Researcher: The target is a DUF982 domain-containing protein from Hyphomicrobiales, possibly just one domain of it: MGRRFDLKHQDRALKVCVLAVDEAWEFWLCEQGRQLALGARLMIDDAVKAWRAGTEDPFGAACRAIHERLIRGEIVLPDAGDRPLCPE

The starting design is a 90-residue minibinder: NLSPADKRGKAKMEFILRIVKQLIRVVKKKLRKAKKKGESKEKQKRYKKLLKQLEKMEKEVKEKLKNGQYDNSEDIFEELMEVLEGVFNA

Structure prediction before any mutation:
Amino acid sequence: MGRRFDLKHQDRALKVCVLAVDEAWEFWLCEQGRQLALGARLMIDDAVKAWRAGTEDPFGAACRAIHERLIRGEIVLPDAGDRPLCPE
Amino acid sequence: NLSPADKRGKAKMEFILRIVKQLIRVVKKKLRKAKKKGESKEKQKRYKKLLKQLEKMEKEVKEKLKNGQYDNSEDIFEELMEVLEGVFNA
């Protein structure tokens, strides 16, 4: 089970759901348990490099970066509708 | 309330745990593929040894997080870095 990070955007209650996939984590923007968009992919090597470079929480940093892109309108959010359910 | 040092130690242990859990998944997949392809017994033994080490680390880190014990996080992180190199350079 991946960690979830709650955020609100334009009156939508969103979560960033973190899924372990191969040698990475995928950060999915979700609404009501349904995947809307892939926000980021963090490789193991990149997470370790970030931590060694002084990033205290590479996973939190990824979530904050997704939130900032969302605020700037750089991520397209479809309606939840019949979008796929987030695993677990 | 946690002290600043305890907050840093906890964050480090949580980061270590996430990496250990993902490496366990990676090594299990590598071992499964190695068995399927008939790779050398020496290579398969190296993956099995790494997996045992990672599973031991996972148990230790989980217990330390449960008990609020963060004082050896640097030692565990150094061990994790050695394992990480072994997984991707094996």
């Amino acid at each position: 089970m991946g960690r979830r990070f709650d955020l609100k955007h334009q009156d939508r209650a969103l979560k960033v759901c973190v899924l372990a996939v191969d040698e990475a984590w995928e950060f999915w923007l979700c609404e009501q348990g349904r995947q809307l968009a892939l926000g980021a992919r963090l490789m193991i090597d990149d997470a370790v490099k970030a931590w060694r470079a002084g990033t205290e929480d590479p996973f939190g940093a990824a979530c904050r970066a997704i939130h900032e892109r969302l605020i700037r309108g750089e991520i397209v959010l479809p309606d939840a509708g019949d979008r796929p359910l987030c695993p677990e | 309330n946690l002290s600043p040092a305890d907050k840093r130690g906890k964050a480090k242990m949580e980061f270590i745990l996430r990496i250990v859990k993902q490496l366990i998944r990676v090594v299990k997949k590598k071992l499964r593929k190695a068995k399927k392809k008939g790779e050398s017994k020496e290579k398969q033994k190296r993956y099995k040894k790494l997996l045992k080490q990672l599973e031991k680390m996972e148990k230790e880190v989980k217990e330390k997080l449960k008990n609020g014990q963060y004082d050896n996080s640097e030692d565990i992180f150094e061990e994790l870095m050695e394992v990480l190199e072994g997984v991707f350079n094996a």

Where do they meet?

Modeller: The binder's first and third helices cover a largely hydrophobic target surface made of Trp25, Ile44, Ala47, Val48, Trp51, Pro58 and Phe59. Around it lie the target's charged Asp22, Glu23, Asp45 and Arg52. All structures and effects on binding here come from computation, not measurement.

Researcher: The first trial pairs I19P with L84K. The binder's Ile19 rests on target Trp25, and its Leu84 on target Val48. How does that look for binding?

Modeller: Poor; predicted binding deteriorates. Pro19 still touches target Trp25, and Lys84 forms a salt bridge with target Asp45, but the binder's Phe15 loses target Pro58. Proline lacks the backbone NH that a helix needs, so it is the likelier culprit, though neither swap is tested alone.

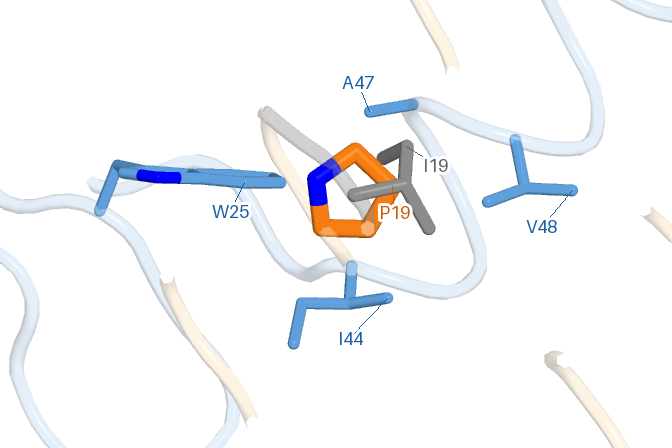
I19P near target Trp25, Ile44, Ala47 and Val48, with the old side chain gray, the new one orange and target residues blue. Only one of the repeated predictions is pictured each time, with dashes for its possible hydrogen bonds; only those that persist from model to model count as bonds in the text.

Researcher: Next, L84K comes with F88L, where the binder's Phe88 touches target Glu23 and Ile44. Would binding suffer?

Modeller: No, it is predicted to improve, and both swaps enter the current lead. Leu88 keeps both contacts. Lys84 lies along target Ile44 and Val48 and pairs with Asp45. Lysine plausibly suits this border, with its carbon chain on hydrophobic residues and its charge beside an acid, but the credit belongs to the two swaps together.

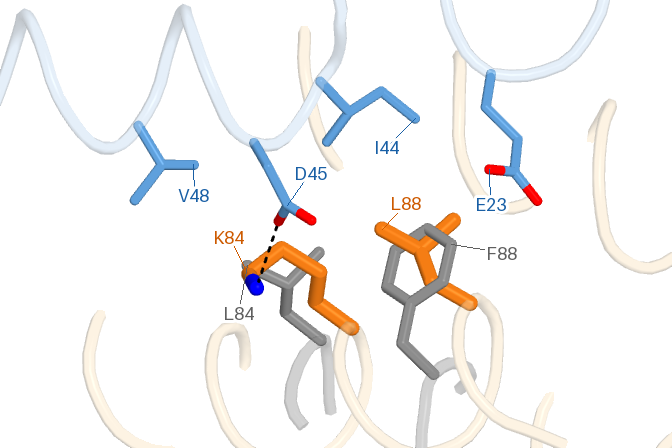
F88L and L84K with target Glu23, Ile44, Asp45 and Val48.

Researcher: The binder's Arg18 touches target Phe59 and sits near the like charge of target Arg3. Is R18Q a gain, a loss or neutral?

Modeller: Neutral in the prediction, so it is not kept. Gln18 touches target Phe59 and Met1 and removes the charge pairing, which suggests that any repulsion costs little.

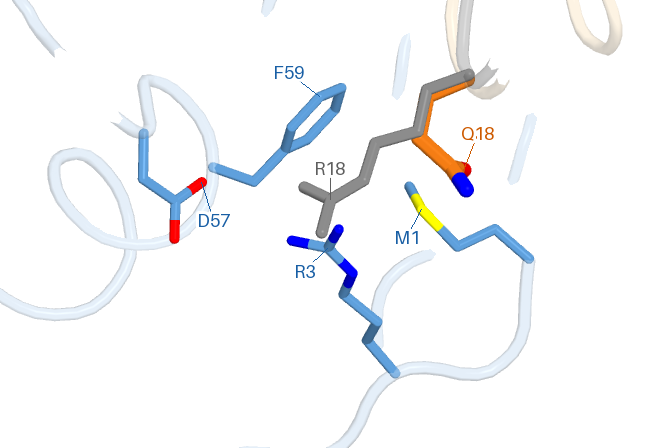
R18Q with target Met1, Arg3, Asp57 and Phe59.

Researcher: Now F15H with L23F. The binder's Phe15 nestles among target Ala47, Val48, Trp51, Pro58 and Phe59, while its Leu23 only grazes target Ile44. Is this a poorer binder than the current lead?

Modeller: Yes, far poorer as modelled. His15 hydrogen-bonds to the backbone of target Ala47 but loses Val48 and Phe59. Phe23 presses against target Ile44, and the binder's Ile19 loses target Trp25. A smaller, polar ring probably fills the hydrophobic pocket less well, although the added bulk at 23 may also matter.

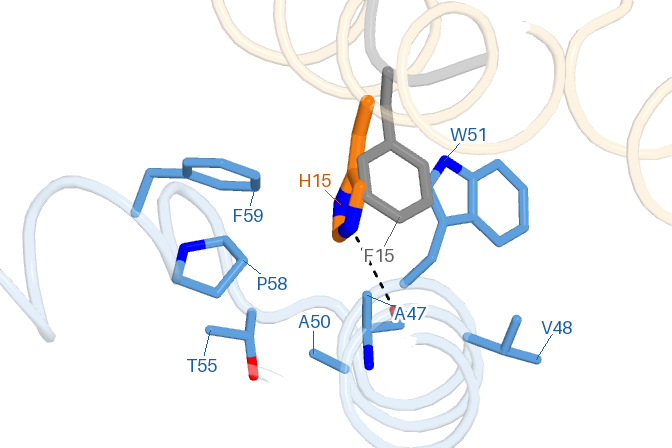
F15H with target Ala47, Val48, Ala50, Trp51, Thr55, Pro58 and Phe59.

Researcher: Is K7A with R18D bad news for binding? The binder's Lys7 has no lasting target contact, and its Arg18 lies by target Phe59 and Arg3.

Modeller: Neither good nor bad, by the prediction, and the current lead stands. Ala7 makes no steady contact either, Asp18 stays against target Phe59, and the binder's Ile19 loses target Trp25. Even reversing the charge at 18 brings no evident benefit.

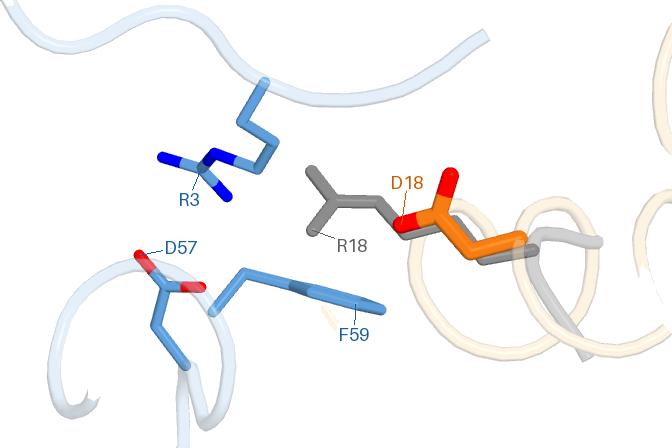
R18D with target Arg3, Asp57 and Phe59.

Researcher: In the current lead, Glu78 forms a salt bridge with target Arg52, and Leu88 touches target Glu23 and Ile44. How does E78D with L88M look?

Modeller: Unremarkable, with predicted binding about unchanged; neither is kept. The shorter Asp78 loses the bridge, and Met88 retains only target Glu23. Both lost contacts seem dispensable.

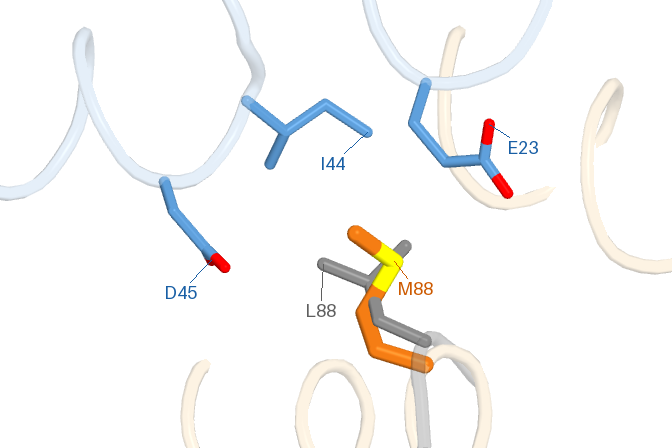
L88M with target Glu23, Ile44 and Asp45.

Researcher: The binder's Gln22 touches target Ala20, Trp25 and Ile44 and hydrogen-bonds to the backbone of target Asp22 and Ala24. Would binding suffer if Q22L were made along with L88W, which replaces the leucine beside target Glu23 and Ile44?

Modeller: No, it is expected to hold steady, so the current lead stays. Leu22 cannot make those hydrogen bonds, but keeps the packing and adds target Glu23. Trp88 touches only Glu23. The binder's Arg25 gains a bond to the backbone of target Ala20, which may help compensate.

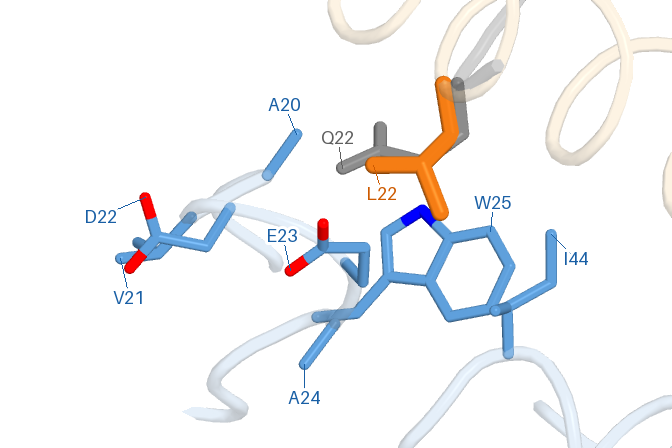
Q22L with target Ala20, Val21, Asp22, Glu23, Ala24, Trp25 and Ile44.

Researcher: R18L puts a hydrophobic residue where the binder's arginine meets target Phe59 and Arg3. Gain, loss or neutral?

Modeller: Predicted neutral, and not carried forward. Leu18 merely brushes target Trp25 and Phe59, and the binder's Phe15 loses Phe59. Leucine appears to find too little surface here to be useful.

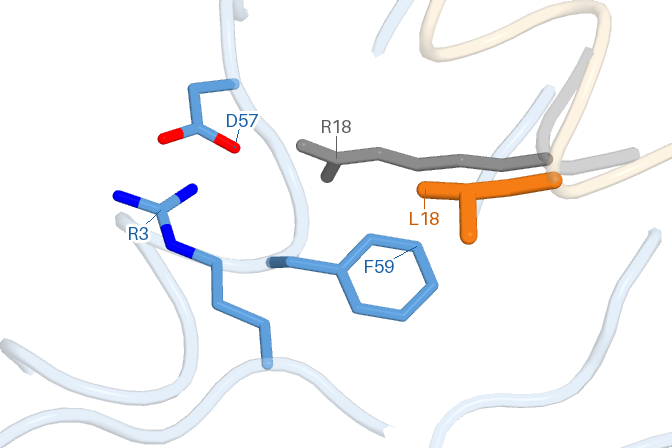
R18L with target Arg3, Asp57 and Phe59.

Researcher: F15L with I19Y changes the binder's ring in the target Trp51 pocket and its isoleucine on target Trp25. Is that a poorer binder?

Modeller: Yes, predicted to be much poorer. The binder no longer takes up a reliable position, so there are no new contacts to interpret. Leucine may underfill the pocket, tyrosine may crowd the space next to it, or both.

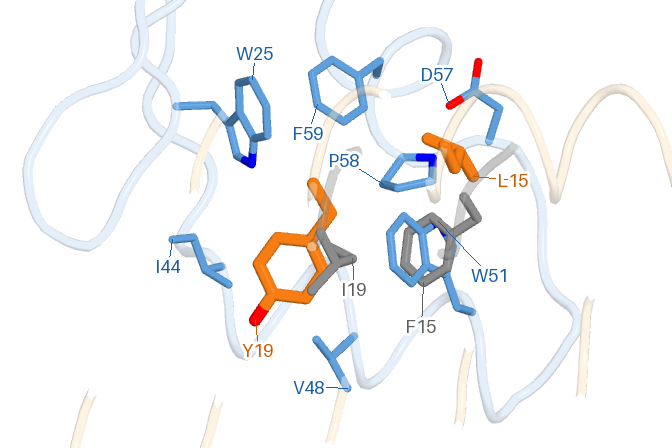
F15L and I19Y with target Trp25, Ile44, Val48, Trp51, Asp57, Pro58 and Phe59.

Researcher: Is R18S with F77H bad news? The binder's Arg18 touches target Phe59, and its Phe77 lies against target Trp51 and Arg52.

Modeller: Yes, predicted binding weakens. Ser18 keeps its Phe59 contact, but His77 retains only Trp51, and the binder's Lys12 loses that tryptophan. Since position 18 has tolerated very different residues, I suspect the smaller, more polar ring at 77.

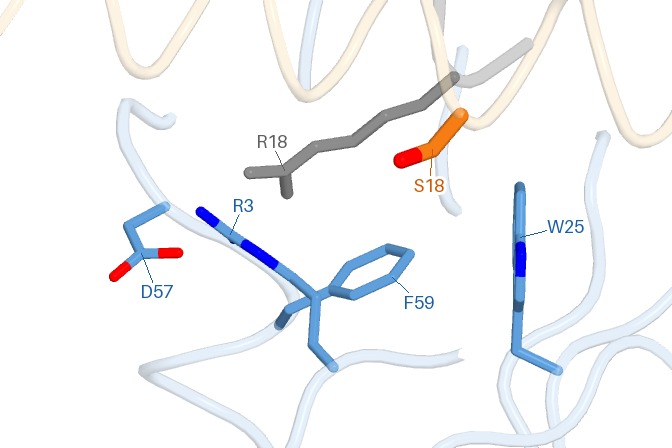
R18S with target Arg3, Trp25, Asp57 and Phe59.

Researcher: How does F15Y with K84R look? The binder's Phe15 occupies the target Trp51 pocket, and its Lys84 spans target Ile44, Val48 and Asp45.

Modeller: Very poor; predicted binding falls sharply. Arg84 preserves the lysine's contacts, salt bridge included. Tyr15 hydrogen-bonds to the backbone of target Ala47 and Trp51 but loses Val48. Accommodating the hydroxyl may displace the ring, though arginine cannot be cleared of blame.

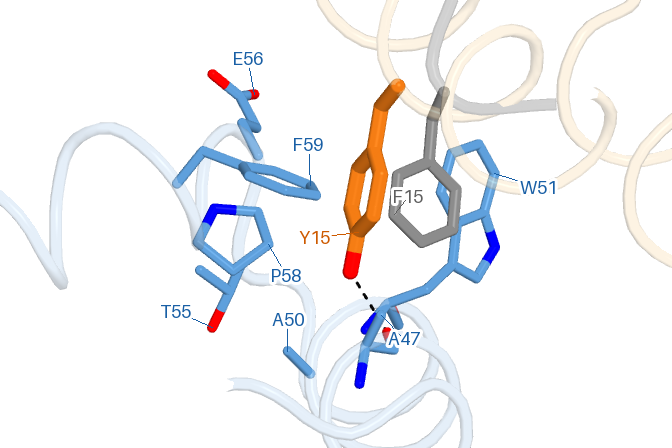
F15Y with target Ala47, Ala50, Trp51, Thr55, Glu56, Pro58 and Phe59.

Researcher: The binder's Lys12 touches target Trp51, and its Met81 touches target Val48 and Arg52. Would binding suffer with K12Q and M81V?

Modeller: No, the prediction improves, and both join the current lead. Gln12 stays on Trp51, while Val81 keeps only Arg52. The binder's Ile19 and Phe77 now both reach target Val48. The shorter valine may let those neighbours close in, but its effect cannot be separated from the glutamine's.

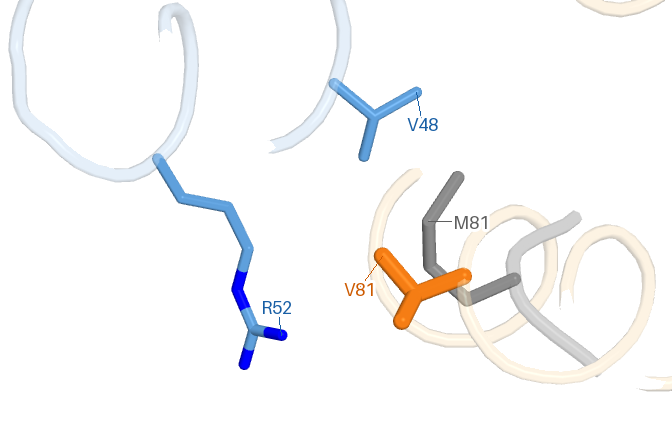
M81V with target Val48 and Arg52.

Researcher: Next is F15M with L23F. The binder's Phe15 still sits in the target Trp51 pocket, and its Leu23 now rests on target Ile44. Gain, loss or neutral?

Modeller: A large predicted loss, with no dependable placement on the target. Flexible methionine may be a poor substitute for a flat ring. However, L23F has now appeared in two large losses and could be contributing.

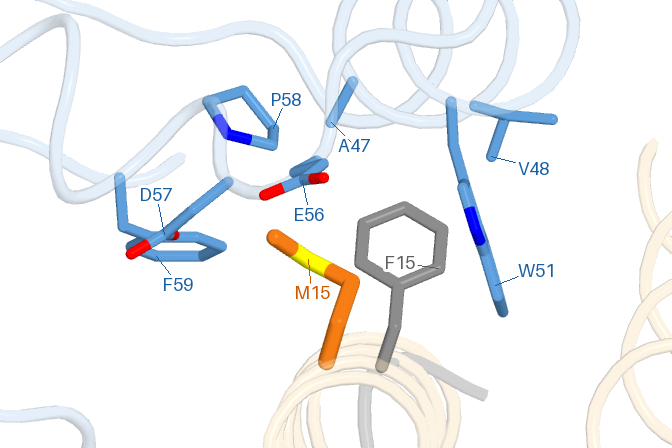
F15M with target Ala47, Val48, Trp51, Glu56, Asp57, Pro58 and Phe59.

Researcher: Q22N shortens the binder's glutamine that touches target Ala20, Trp25 and Ile44 and bonds to the backbone of target Asp22 and Ala24. Is this a poorer binder?

Modeller: No, it is predicted to be better and becomes the current lead. Asn22 keeps the Ala24 bond and the packing on Trp25 and Ile44. The binder's Arg25 takes over the bond to target Asp22 and touches target Val21. This lone swap earns the credit, perhaps because the shorter amide leaves room for the arginine.

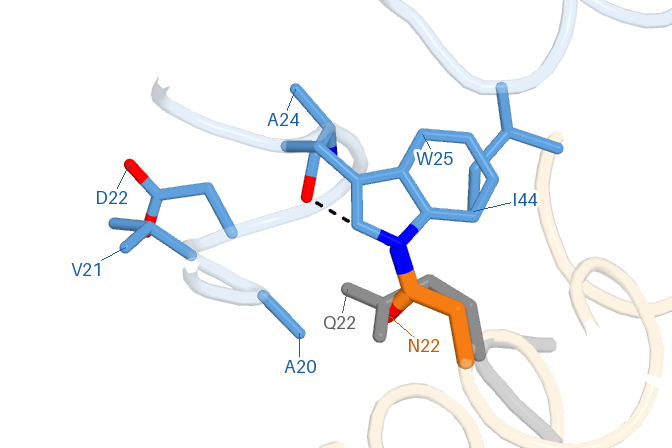
Q22N with target Ala20, Val21, Asp22, Ala24, Trp25 and Ile44.

Researcher: The binder's Phe77 now contacts target Val48, Trp51 and Arg52. Is F77L bad news?

Modeller: Yes, binding is expected to weaken. Leu77 hardly reaches Trp51 and Arg52, the binder's Ile19 loses target Val48, and its Arg25 loses the contacts it just gained. Together with the histidine result, this suggests that the position needs a large hydrophobic ring.

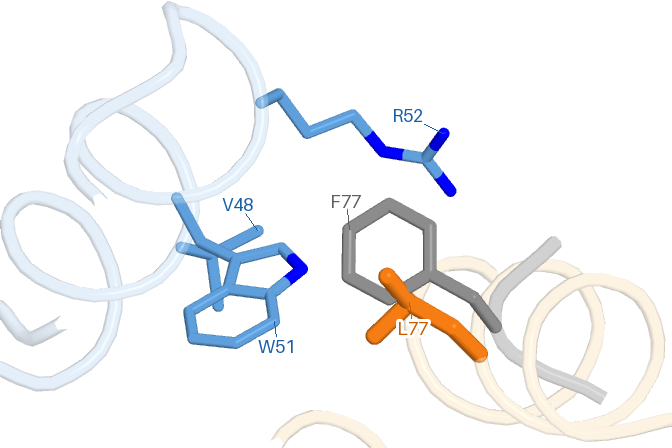
F77L with target Val48, Trp51 and Arg52.

Researcher: How does Q12D with I19V look? The binder's Gln12 touches target Trp51, and its Ile19 touches target Trp25 and Val48.

Modeller: Unremarkable; predicted binding is much the same, and neither is kept. Asp12 hydrogen-bonds to Trp51, and Val19 preserves both contacts. A slightly smaller branched side chain apparently suffices at 19.

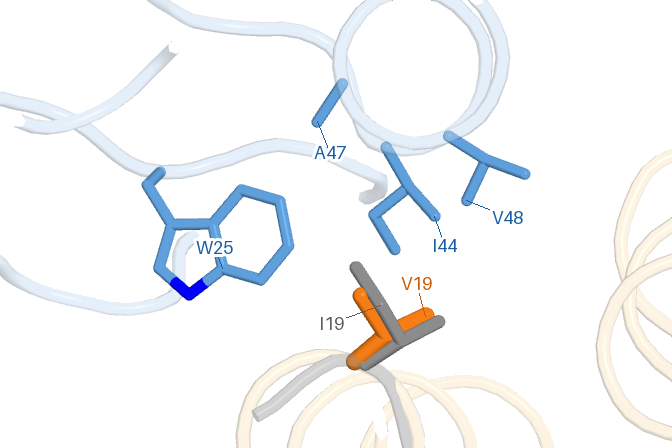
I19V with target Trp25, Ile44, Ala47 and Val48.

Researcher: The binder's Asn22 bonds to the backbone of target Ala24 and lies against target Trp25 and Ile44. Would binding suffer with N22E?

Modeller: Yes, severely in the prediction, which yields no trustworthy bound arrangement. Similarly sized glutamine and nonpolar leucine both fit here, so charge is the likely problem. Glutamate would bring a carboxylate among hydrophobic residues and backbone carbonyls, close to the target's acidic Asp22 and Glu23.

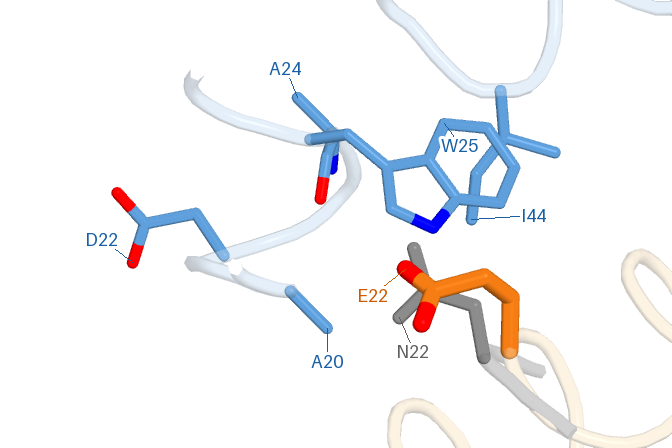
N22E, laid onto the earlier design's pose, with target Ala20, Asp22, Ala24, Trp25 and Ile44.

Researcher: K62R and S73A change the binder's second and third helices, at residues with no persistent target contact. Gain, loss or neutral?

Modeller: Neutral as computed, and neither is kept. The new residues make no steady contact either, which probably explains it.

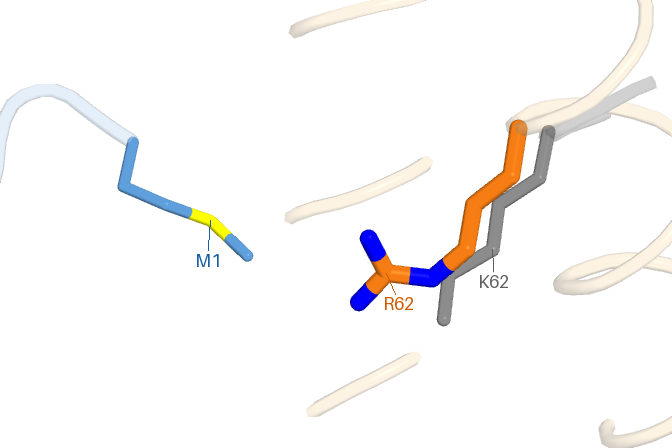
K62R with target Met1.

Researcher: Which design comes out best overall?

Modeller: The one carrying K12Q, Q22N, M81V, L84K and F88L. Its modelled interface is confident, and it is predicted to bind far better than the start.

Its sequence is: NLSPADKRGKAQMEFILRIVKNLIRVVKKKLRKAKKKGESKEKQKRYKKLLKQLEKMEKEVKEKLKNGQYDNSEDIFEELVEVKEGVLNA

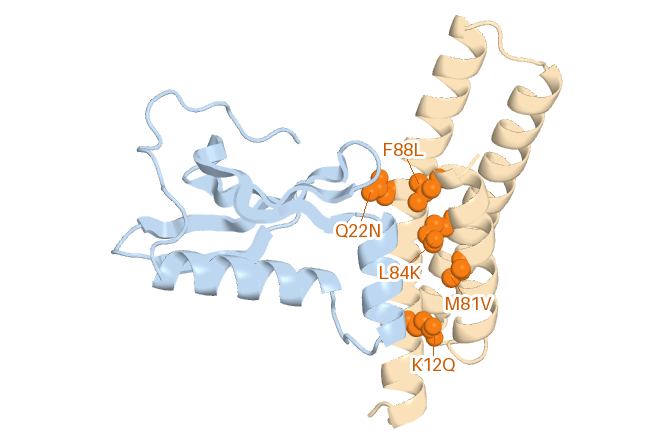
The whole final complex, with the target pale blue, the binder pale orange and side chains that differ from the start as orange spheres.

Researcher: What does this target want from a binder?

Modeller: The predictions favor phenylalanine at binder positions 15 and 77, both against target Val48 and Trp51, with a compact branched residue at 19 on target Trp25. Every replacement of Phe15 comes with a large predicted loss, even those adding hydrogen bonds, though each has a companion swap. For Phe77, a single swap supports the case.

At binder position 22 they favor a short, neutral amide that bonds to the target's backbone, with the binder's Arg25 alongside. Lysine at 84, bridging to target Asp45, is favored together with leucine at 88, as is glutamine at 12 together with valine at 81. The binder's Lys29 and Lys30 meet target Asp22 and Glu23, though no trial tests them. Positions 18 and 88 appear tolerant.

The predictions argue against glutamate at 22 and against leucine or histidine at 77. On evidence from paired swaps only, they also discourage giving up Phe15, placing proline or tyrosine at 19, and enlarging Leu23 to phenylalanine.